# Exploring a nanobody against a FAS1-like dehydratase domain

The target is a FAS1-like dehydratase domain-containing protein from Bacillales.

Target sequence: MNSVRHRILMTAEWISDYAQSIEAPVQTTNGNLIAPSTMPIIFWQAFDIPWLSKGEPLLHGSQRFSYQAPITAGMTLDCELALTSKVQKDGRQGKLTFYTHTLVCKCEDELIVTAETVLIRVGDDHDEKMHNG

Starting nanobody, numbered sequentially along the chain: EVQLVESGGGLVQPGRSLTLSCAASGFTLSTYSVGWYRQAPGKQRELVAAIAGGRIYYADSVKGRFTISRDNAKNSIYLQMNSLRPEDTALYYCAAFNTRPFITYWGQGTQVTVSS

Folding the sequences together gives this model.
């Protein structure tokens, strides 16, 4: 149950707004805007992620994107975000917890992009209260 | 305008000390997880020291030599680097990070070079 799904419509407006916010030039293919390659990171905002505690700060450990095709305006992406690994390390200064999430986005059943995000918790695990389910 | 600005880098001899500073503007740093990262030529960027939720982390390679601190009144974080070694040579970045919403702010970096 550490997976959530959401369907995301890639509008030209959203792509343009994101590109502007990171000061990236807007690129096109056949007249359609191409999303900047880092854009899948903000897809997290579309998910209700029950295994992450609200308000507990995490560190961004690493980010990796693997594209099979560019994301373009007009696509509807079927996205799945999963917690694929949780590794704890104990040290003299306390505990580190590494959370690896994998985001898989498909358009018309074809893989477009996979994103891997490593988040780091320093100290005790403060996950939201466990739910029966 | 949101900015993180690093300062305090330079060329120093092994065994010496430097203090790096990172001043934030356009947002309140205390509501973010914050850290210092470094990238040496030909290597991946690595986390050096961090403050998250009031807890502090140090990479094994710097523990006992580096100290991170935060001054909320000055909206700043610092990295005190003692007993510097040639392998500490890198471009050092300050970062502020939040997951709700998913936002990362990076500074431009400040160069630290440890050489005879």
């Amino acid at each position: 149950m550490n997976s959530v799904r959401h369907r995301i419509l890639m509008t030209a407006e959203w792509i343009s707004d994101y590109a502007q916010s990171i000061e990236a030039p807007v690129q096109t293919t056949n007249g359609n805007l191409i999303a900047p390659s880092t854009m899948p990171i903000i897809f997290w905002q579309a998910f209700d992620i029950p295994w992450l505690s609200k308000g507990e700060p995490l560190l961004h450990g690493s980010q990796r994107f693997s594209y099979q095709a560019p994301i373009t305006a007009g696509m509807t992406l079927d996205c799945e975000l999963a917690l694929t690994s949780k590794v704890q390390k104990d040290g003299r200064q306390g505990k580190l917890t590494f959370y690896t999430h994998t985001l898989v986005c498909k358009c018309e059943d074809e893989l477009i992009v996979t994103a891997e995000t490593v988040l780091i918790r320093v100290g005790d695990d403060h996950d939201e209260k466990m739910h029966n389910g | 305008e949101v900015q993180l600005v690093e300062s305090g880098g330079g060329l120093v001899q092994p065994g010496r000390s430097l203090t790096l500073s990172c001043a934030a503007s356009g947002f309140t740093l205390s509501t973010y997880s914050v850290g210092w990262y470094r990238q040496a030529p030909g290597k991946q960027r690595e986390l050096v020291a961090a403050i998250a939720g009031g807890r502090i982390y140090y990479a094994d390679s710097v523990k006992g030599r580096f100290t991170i601190s935060r001054d909320n009144a000055k909206n700043s974080i610092y990295l005190q680097m003692n007993s510097l070694r040639p392998e500490d040579t890198a471009l050092y970045y300050c970062a502020a990070f939040n997951t709700r919403p998913f936002i990362t702010y990076w500074g431009q970096g400040t160069q630290v070079t440890v050489s005879s």

Every complex described here is a computed model, so the structures and binding outcomes are predictions rather than measurements.

## Step 1

Q: What does R100K + T104L do in the binder's CDR3 loop?

A: It scores far above the starting design and becomes the current lead. Thr104 only grazes target His60, whereas the larger, nonpolar Leu104 rests against it. Lys100 trades arginine's contact with target Lys54 for light touches on Leu52 and Ser53. Binder Phe102 gains a backbone hydrogen bond to target Gln45, and CDR2 contacts shift from target Val122 toward Pro57 and Leu59. Either substitution, or both, could be responsible.

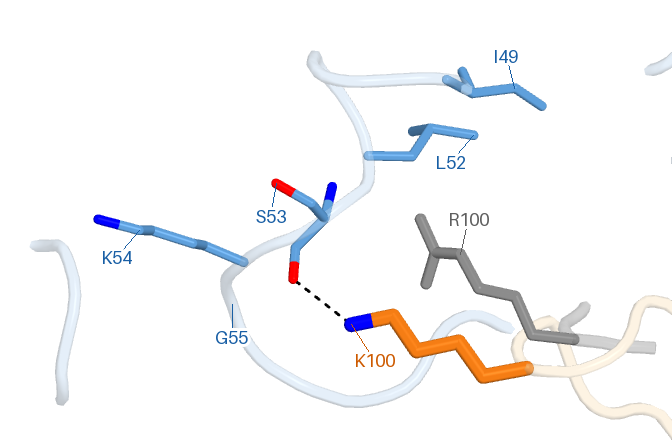
R100K near target Leu52, Ser53 and Lys54, with the old side chain gray, the new one orange and target residues blue. In every panel, a dashed line is a polar contact in that particular model; the description keeps to bonds found in a majority of the models.

## Step 2

Q: How does G53R in CDR2 fare?

A: It scores about level with the current lead and is not kept. Gly53 just brushes target Pro57, while Arg53 lies against Gly55 and Pro57 and hydrogen-bonds to the Gly55 backbone. Binder Arg55 also gains a salt bridge to target Asp127. These added contacts bring no predicted advantage.

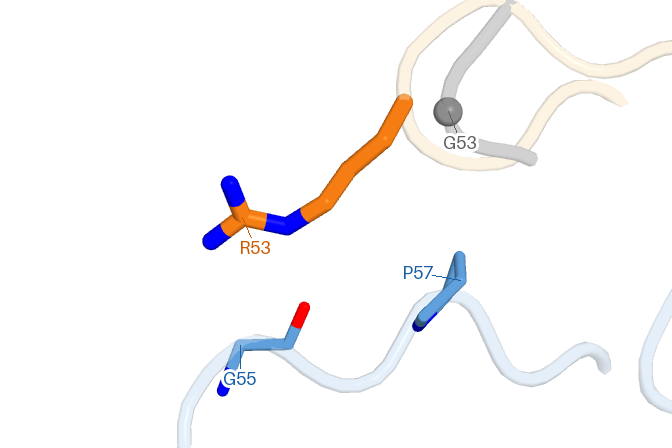
G53R beside target Gly55 and Pro57.

## Step 3

Q: What happens with I56L + Y57S, also in CDR2?

A: The pair scores below the current lead and is dropped. The Tyr57 ring sits against target Leu59 and Leu96, which small, polar Ser57 hardly reaches. Binder position 56 also loses its backbone hydrogen bond to target Gln93, although binder Arg55 gains one to the backbone of target Asp124. Lost hydrophobic contact is a plausible cause, but neither substitution is tested alone.

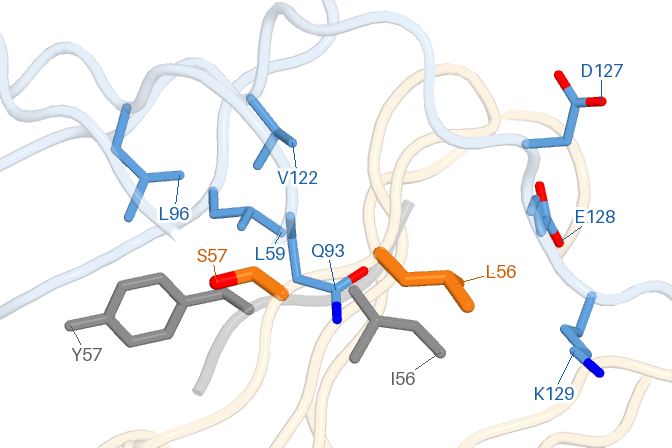
I56L + Y57S among target Leu59, Gln93, Leu96 and Val122.

## Step 4

Q: How does R55M + F97Y, spanning CDR2 and CDR3, compare?

A: It scores far below the current lead, which stays. In the lead, binder Arg55 forms a salt bridge with target Glu56, and Phe97 nestles among target Leu58, Leu59, His60 and Leu119. The variant cannot be placed reliably on the target, so its contacts are unknown. Methionine removes a charge and tyrosine brings a hydroxyl to a largely nonpolar site, and either might be costly.

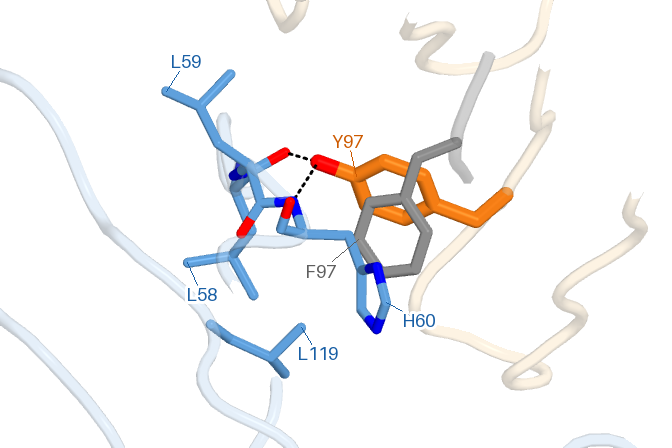
F97Y with target Leu58, Leu59, His60 and Leu119.

## Step 5

Q: What comes of Y32L in CDR1?

A: This substitution scores above the current lead and is carried forward. Neither Tyr32 nor Leu32 makes lasting contact with the target. Elsewhere, binder Phe102 exchanges its backbone hydrogen bond to target Gln45 for close packing against that residue. The contacts do not explain the gain, though an effect on loop shape is possible.

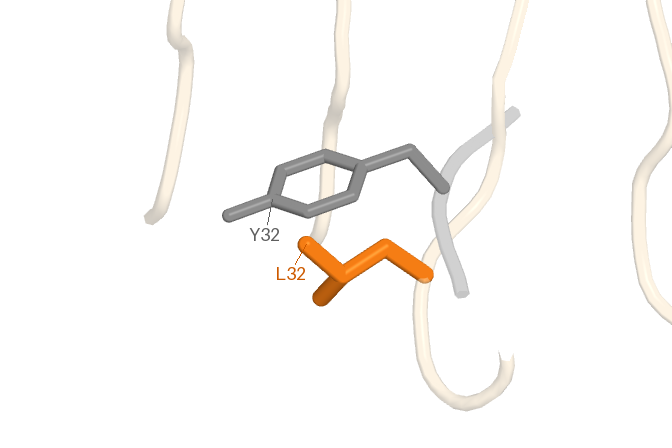
Y32L, with no target residue near enough to be drawn.

## Step 6

Q: What about T31I, next door in CDR1?

A: The variant scores roughly even with the current lead and is set aside. Neither polar threonine nor nonpolar isoleucine engages the target consistently, which may be why the choice matters little.

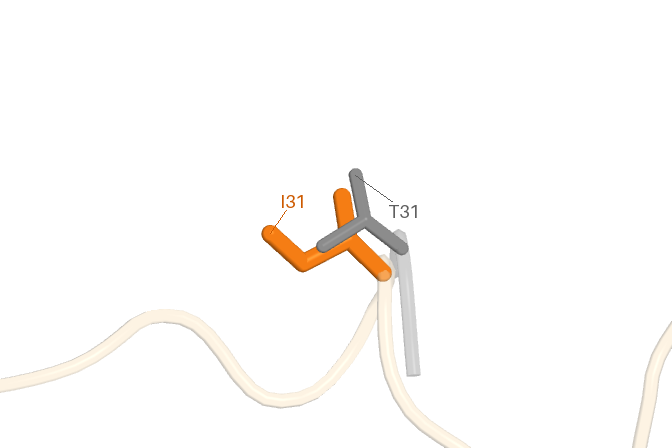
T31I, with no target residue within drawing range.

## Step 7

Q: Where does R55T in CDR2 leave the design?

A: It scores about the same as the current lead, so Arg55 stays. Threonine keeps the contact with target Val122 but loses arginine's hydrogen bond to that residue's backbone. Binder Tyr57 now also meets Val122. The hydrogen bond may contribute little, or the new contact may offset its loss.

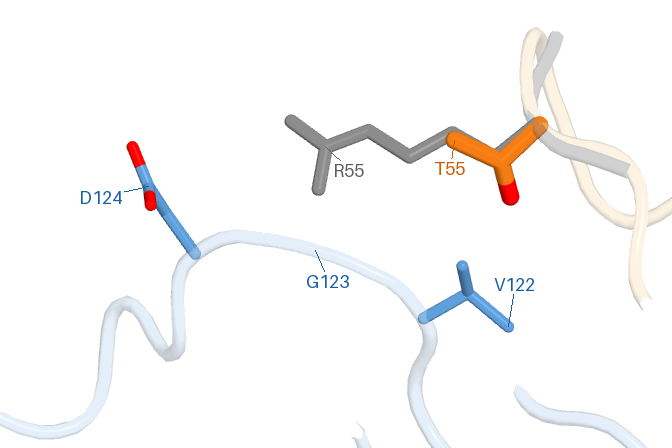
R55T next to target Val122, Gly123 and Asp124.

## Step 8

Q: What is the effect of Y58F + L104H, in CDR2 and CDR3?

A: Together they score below the current lead and are not adopted. Binder Tyr58 skims target Gln93, while Phe58 has no stable partner. His104 keeps leucine's contact with target His60, adds a hydrogen bond to it and reaches target Ile41. Binder Lys100 also gains a backbone hydrogen bond with target Gly55. The contacts offer no clear reason for the decline, though burying a polar histidine can cost more than its hydrogen bond returns.

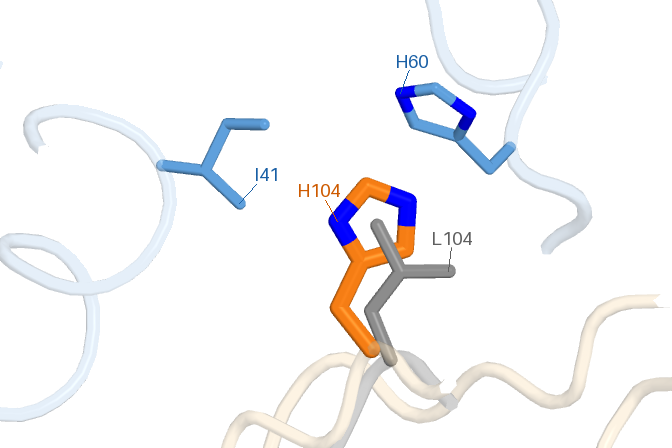
L104H beside target Ile41 and His60.

## Step 9

Q: How does the design respond to R55K + F102Y?

A: It scores below the current lead, and both substitutions are discarded. In CDR3, Phe102 lies against target Ile41, Trp44 and Gln45 on a helix. Tyr102 retains only Trp44 of these and hydrogen-bonds to target Gln63. In CDR2, Lys55 loses the hydrogen bond to target Val122. The new hydroxyl may draw the ring away from its seat, although this pair alone cannot establish that.

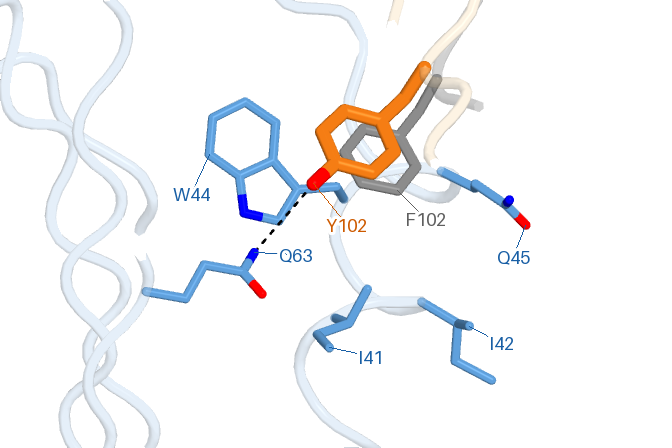
F102Y with target Ile41, Trp44, Gln45 and Gln63.

## Step 10

Q: What does R55K + I56L do within CDR2?

A: This pair scores on a par with the current lead and is not retained. Lys55 again touches target Val122 without the hydrogen bond, and Leu56, like isoleucine, only grazes target Gln93 and Val122. Their tolerance here points toward F102Y as the liability in step 9 and, less directly, Y57S in step 3.

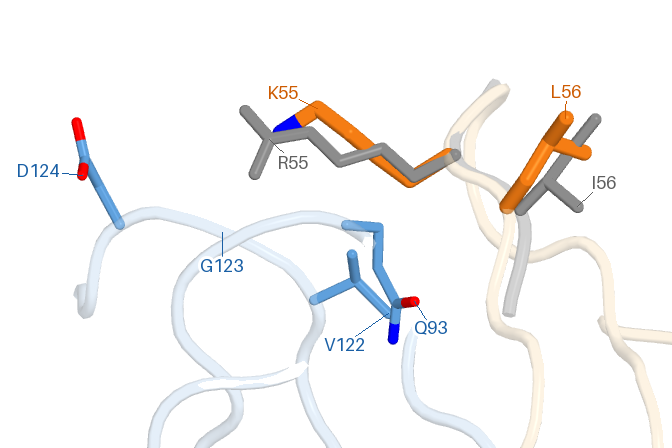
R55K + I56L near target Gln93, Val122, Gly123 and Asp124.

## Step 11

Q: How does another CDR2 pair, R55S + Y57M, turn out?

A: It scores about level, leaving the current lead in place. Ser55 stays against target Val122 but gives up the hydrogen bond. Met57 preserves tyrosine's contacts with target Leu59 and Leu96 and adds Val122. This suggests that binder position 57 needs nonpolar bulk more than an aromatic ring.

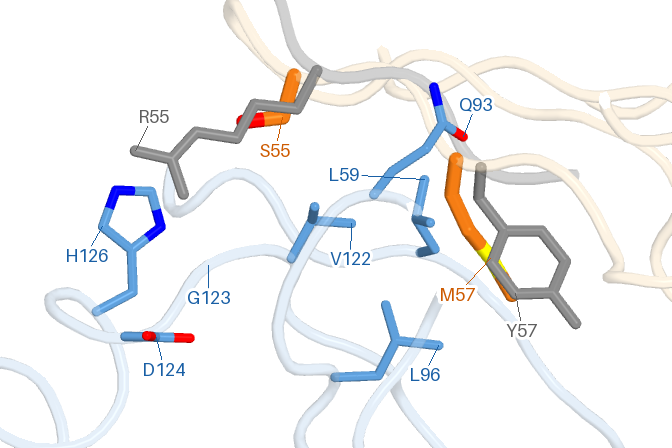
R55S + Y57M among target Leu59, Leu96 and Val122.

## Step 12

Q: What follows from R55N + T99A, in CDR2 and CDR3?

A: The pair scores above the current lead and replaces it. Asn55 keeps both the contact with target Val122 and the hydrogen bond to its backbone, using a shorter, neutral side chain. Thr99 leans on target Leu58, whereas Ala99 only brushes Leu52, Leu58 and Leu119.

Nearby, binder Lys100 gains contact with target Ser53 and a backbone-to-backbone hydrogen bond with Gly55, and binder Pro101 meets target Lys54. The smaller alanine may let CDR3 settle against this target loop, but the two substitutions' contributions cannot be separated.

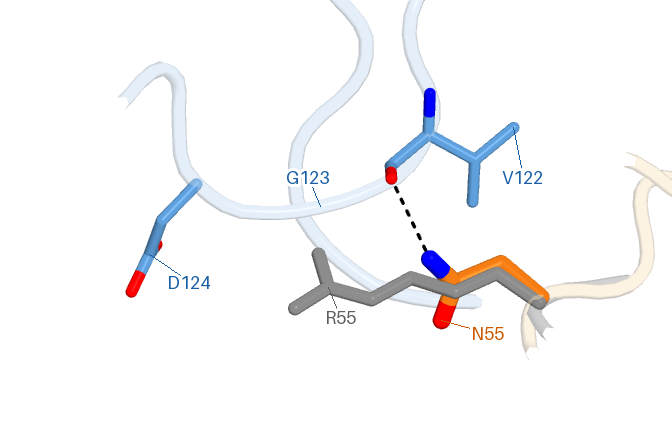
R55N alongside target Val122, Gly123 and Asp124.

## Step 13

Q: What happens with F97H in CDR3?

A: The design scores far below the current lead, so Phe97 stays. His97 still meets target Leu59, His60 and Leu119 but loses Leu58. Its smaller, more polar ring probably suits this leucine-rich patch poorly. That reading also fits step 4, where tyrosine adds polarity at the same position.

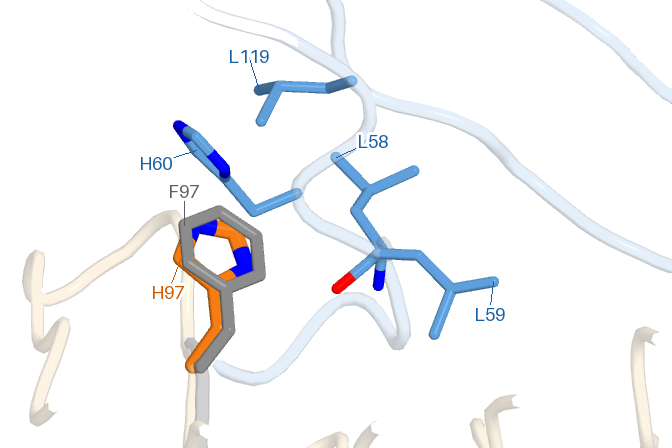
F97H amid target Leu58, Leu59, His60 and Leu119.

## Step 14

Q: How does K100L in CDR3 compare?

A: It scores below the current lead and is rejected. In the lead, binder Lys100 forms a salt bridge with target Asp48 and hydrogen-bonds to the backbones of Ile49 and Leu52. Leucine keeps the contacts along target Leu52, Ser53 and Lys54, plus the backbone bond with Gly55. It lacks the charged amino group, and losing that group's interactions likely explains the drop.

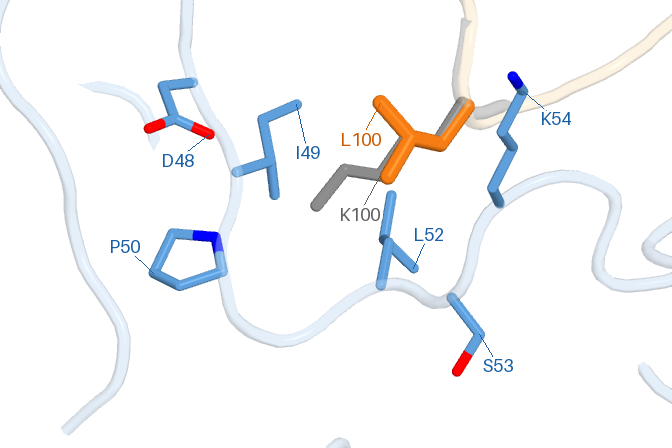
K100L by target Asp48, Ile49, Leu52, Ser53 and Lys54.

## Step 15

Q: What does A52V + Y57L bring to CDR2?

A: It scores roughly even with the current lead and is not carried forward. Val52 keeps alanine's contacts with target Pro57 and Leu59 and adds Leu58 and Val122. Binder Leu57 holds on to target Leu96 but exchanges Leu59 for Val122. This surface seems to accept several arrangements of nonpolar side chains.

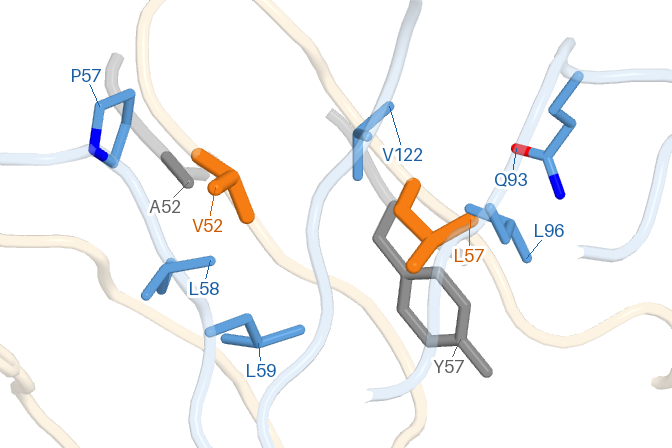
A52V + Y57L with target Pro57, Leu58, Leu59, Leu96 and Val122.

## Step 16

Q: What is the result of N98G + K100R in CDR3?

A: The pair scores far below the current lead and is dropped. In the lead, binder Asn98 lightly touches target Gly55 and Glu56, while Lys100 bonds to target Asp48 and the nearby backbone. No dependable bound arrangement emerges for the variant. Glycine may loosen the loop, or arginine's broader tip may not fit where lysine's does.

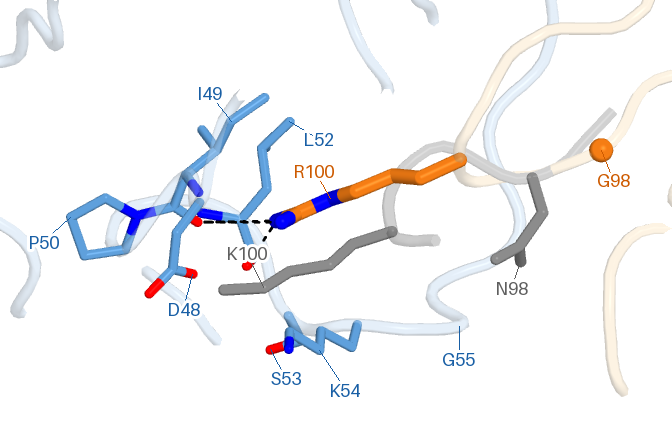
N98G + K100R near target Asp48, Ile49, Leu52 and Gly55.

## The resulting design and what the target favors

The best design is the one from step 12, carrying Y32L + R55N + T99A + R100K + T104L. It scores far above the start, and its interface is predicted with confidence.

Final sequence: EVQLVESGGGLVQPGRSLTLSCAASGFTLSTLSVGWYRQAPGKQRELVAAIAGGNIYYADSVKGRFTISRDNAKNSIYLQMNSLRPEDTALYYCAAFNAKPFILYWGQGTQVTVSS

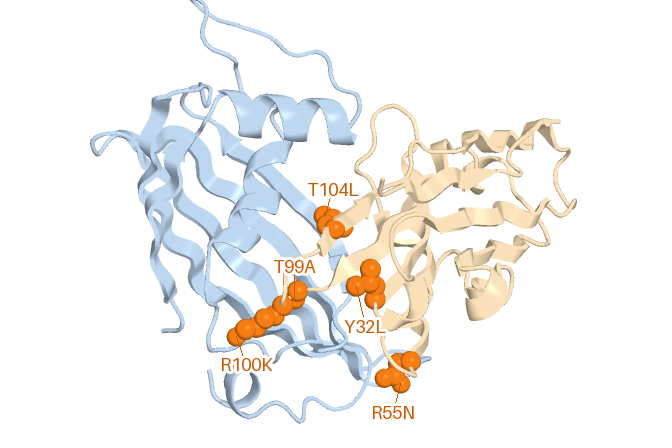
The whole final complex, with the target pale blue, the binder pale orange and side chains that differ from the start as orange spheres.

The predictions favor a nonpolar core, with binder Phe97 against target Leu58, Leu59, His60 and Leu119, binder Phe102 on the target helix around Trp44, and binder Leu104 against target His60. Binder position 57 suits a sizeable hydrophobic side chain facing target Leu96, with tyrosine, methionine and leucine all accommodated in the combinations tried.

Polar contacts surround this core. Lysine is preferred at binder position 100, where it reaches target Asp48 and the adjoining backbone. Binder Ser33 and Tyr37, never varied, hydrogen-bond to the backbones of target Leu58 and His60. Binder position 55 tolerates several polar residues, and asparagine there is favored together with Ala99. Binder Leu32 helps without steady target contact.

The predictions argue against added polarity at binder position 97 and against replacing Lys100 with leucine. Paired substitutions also caution against serine at 57, tyrosine at 102 and histidine at 104. Extra hydrogen bonds alone do not reliably improve predicted binding.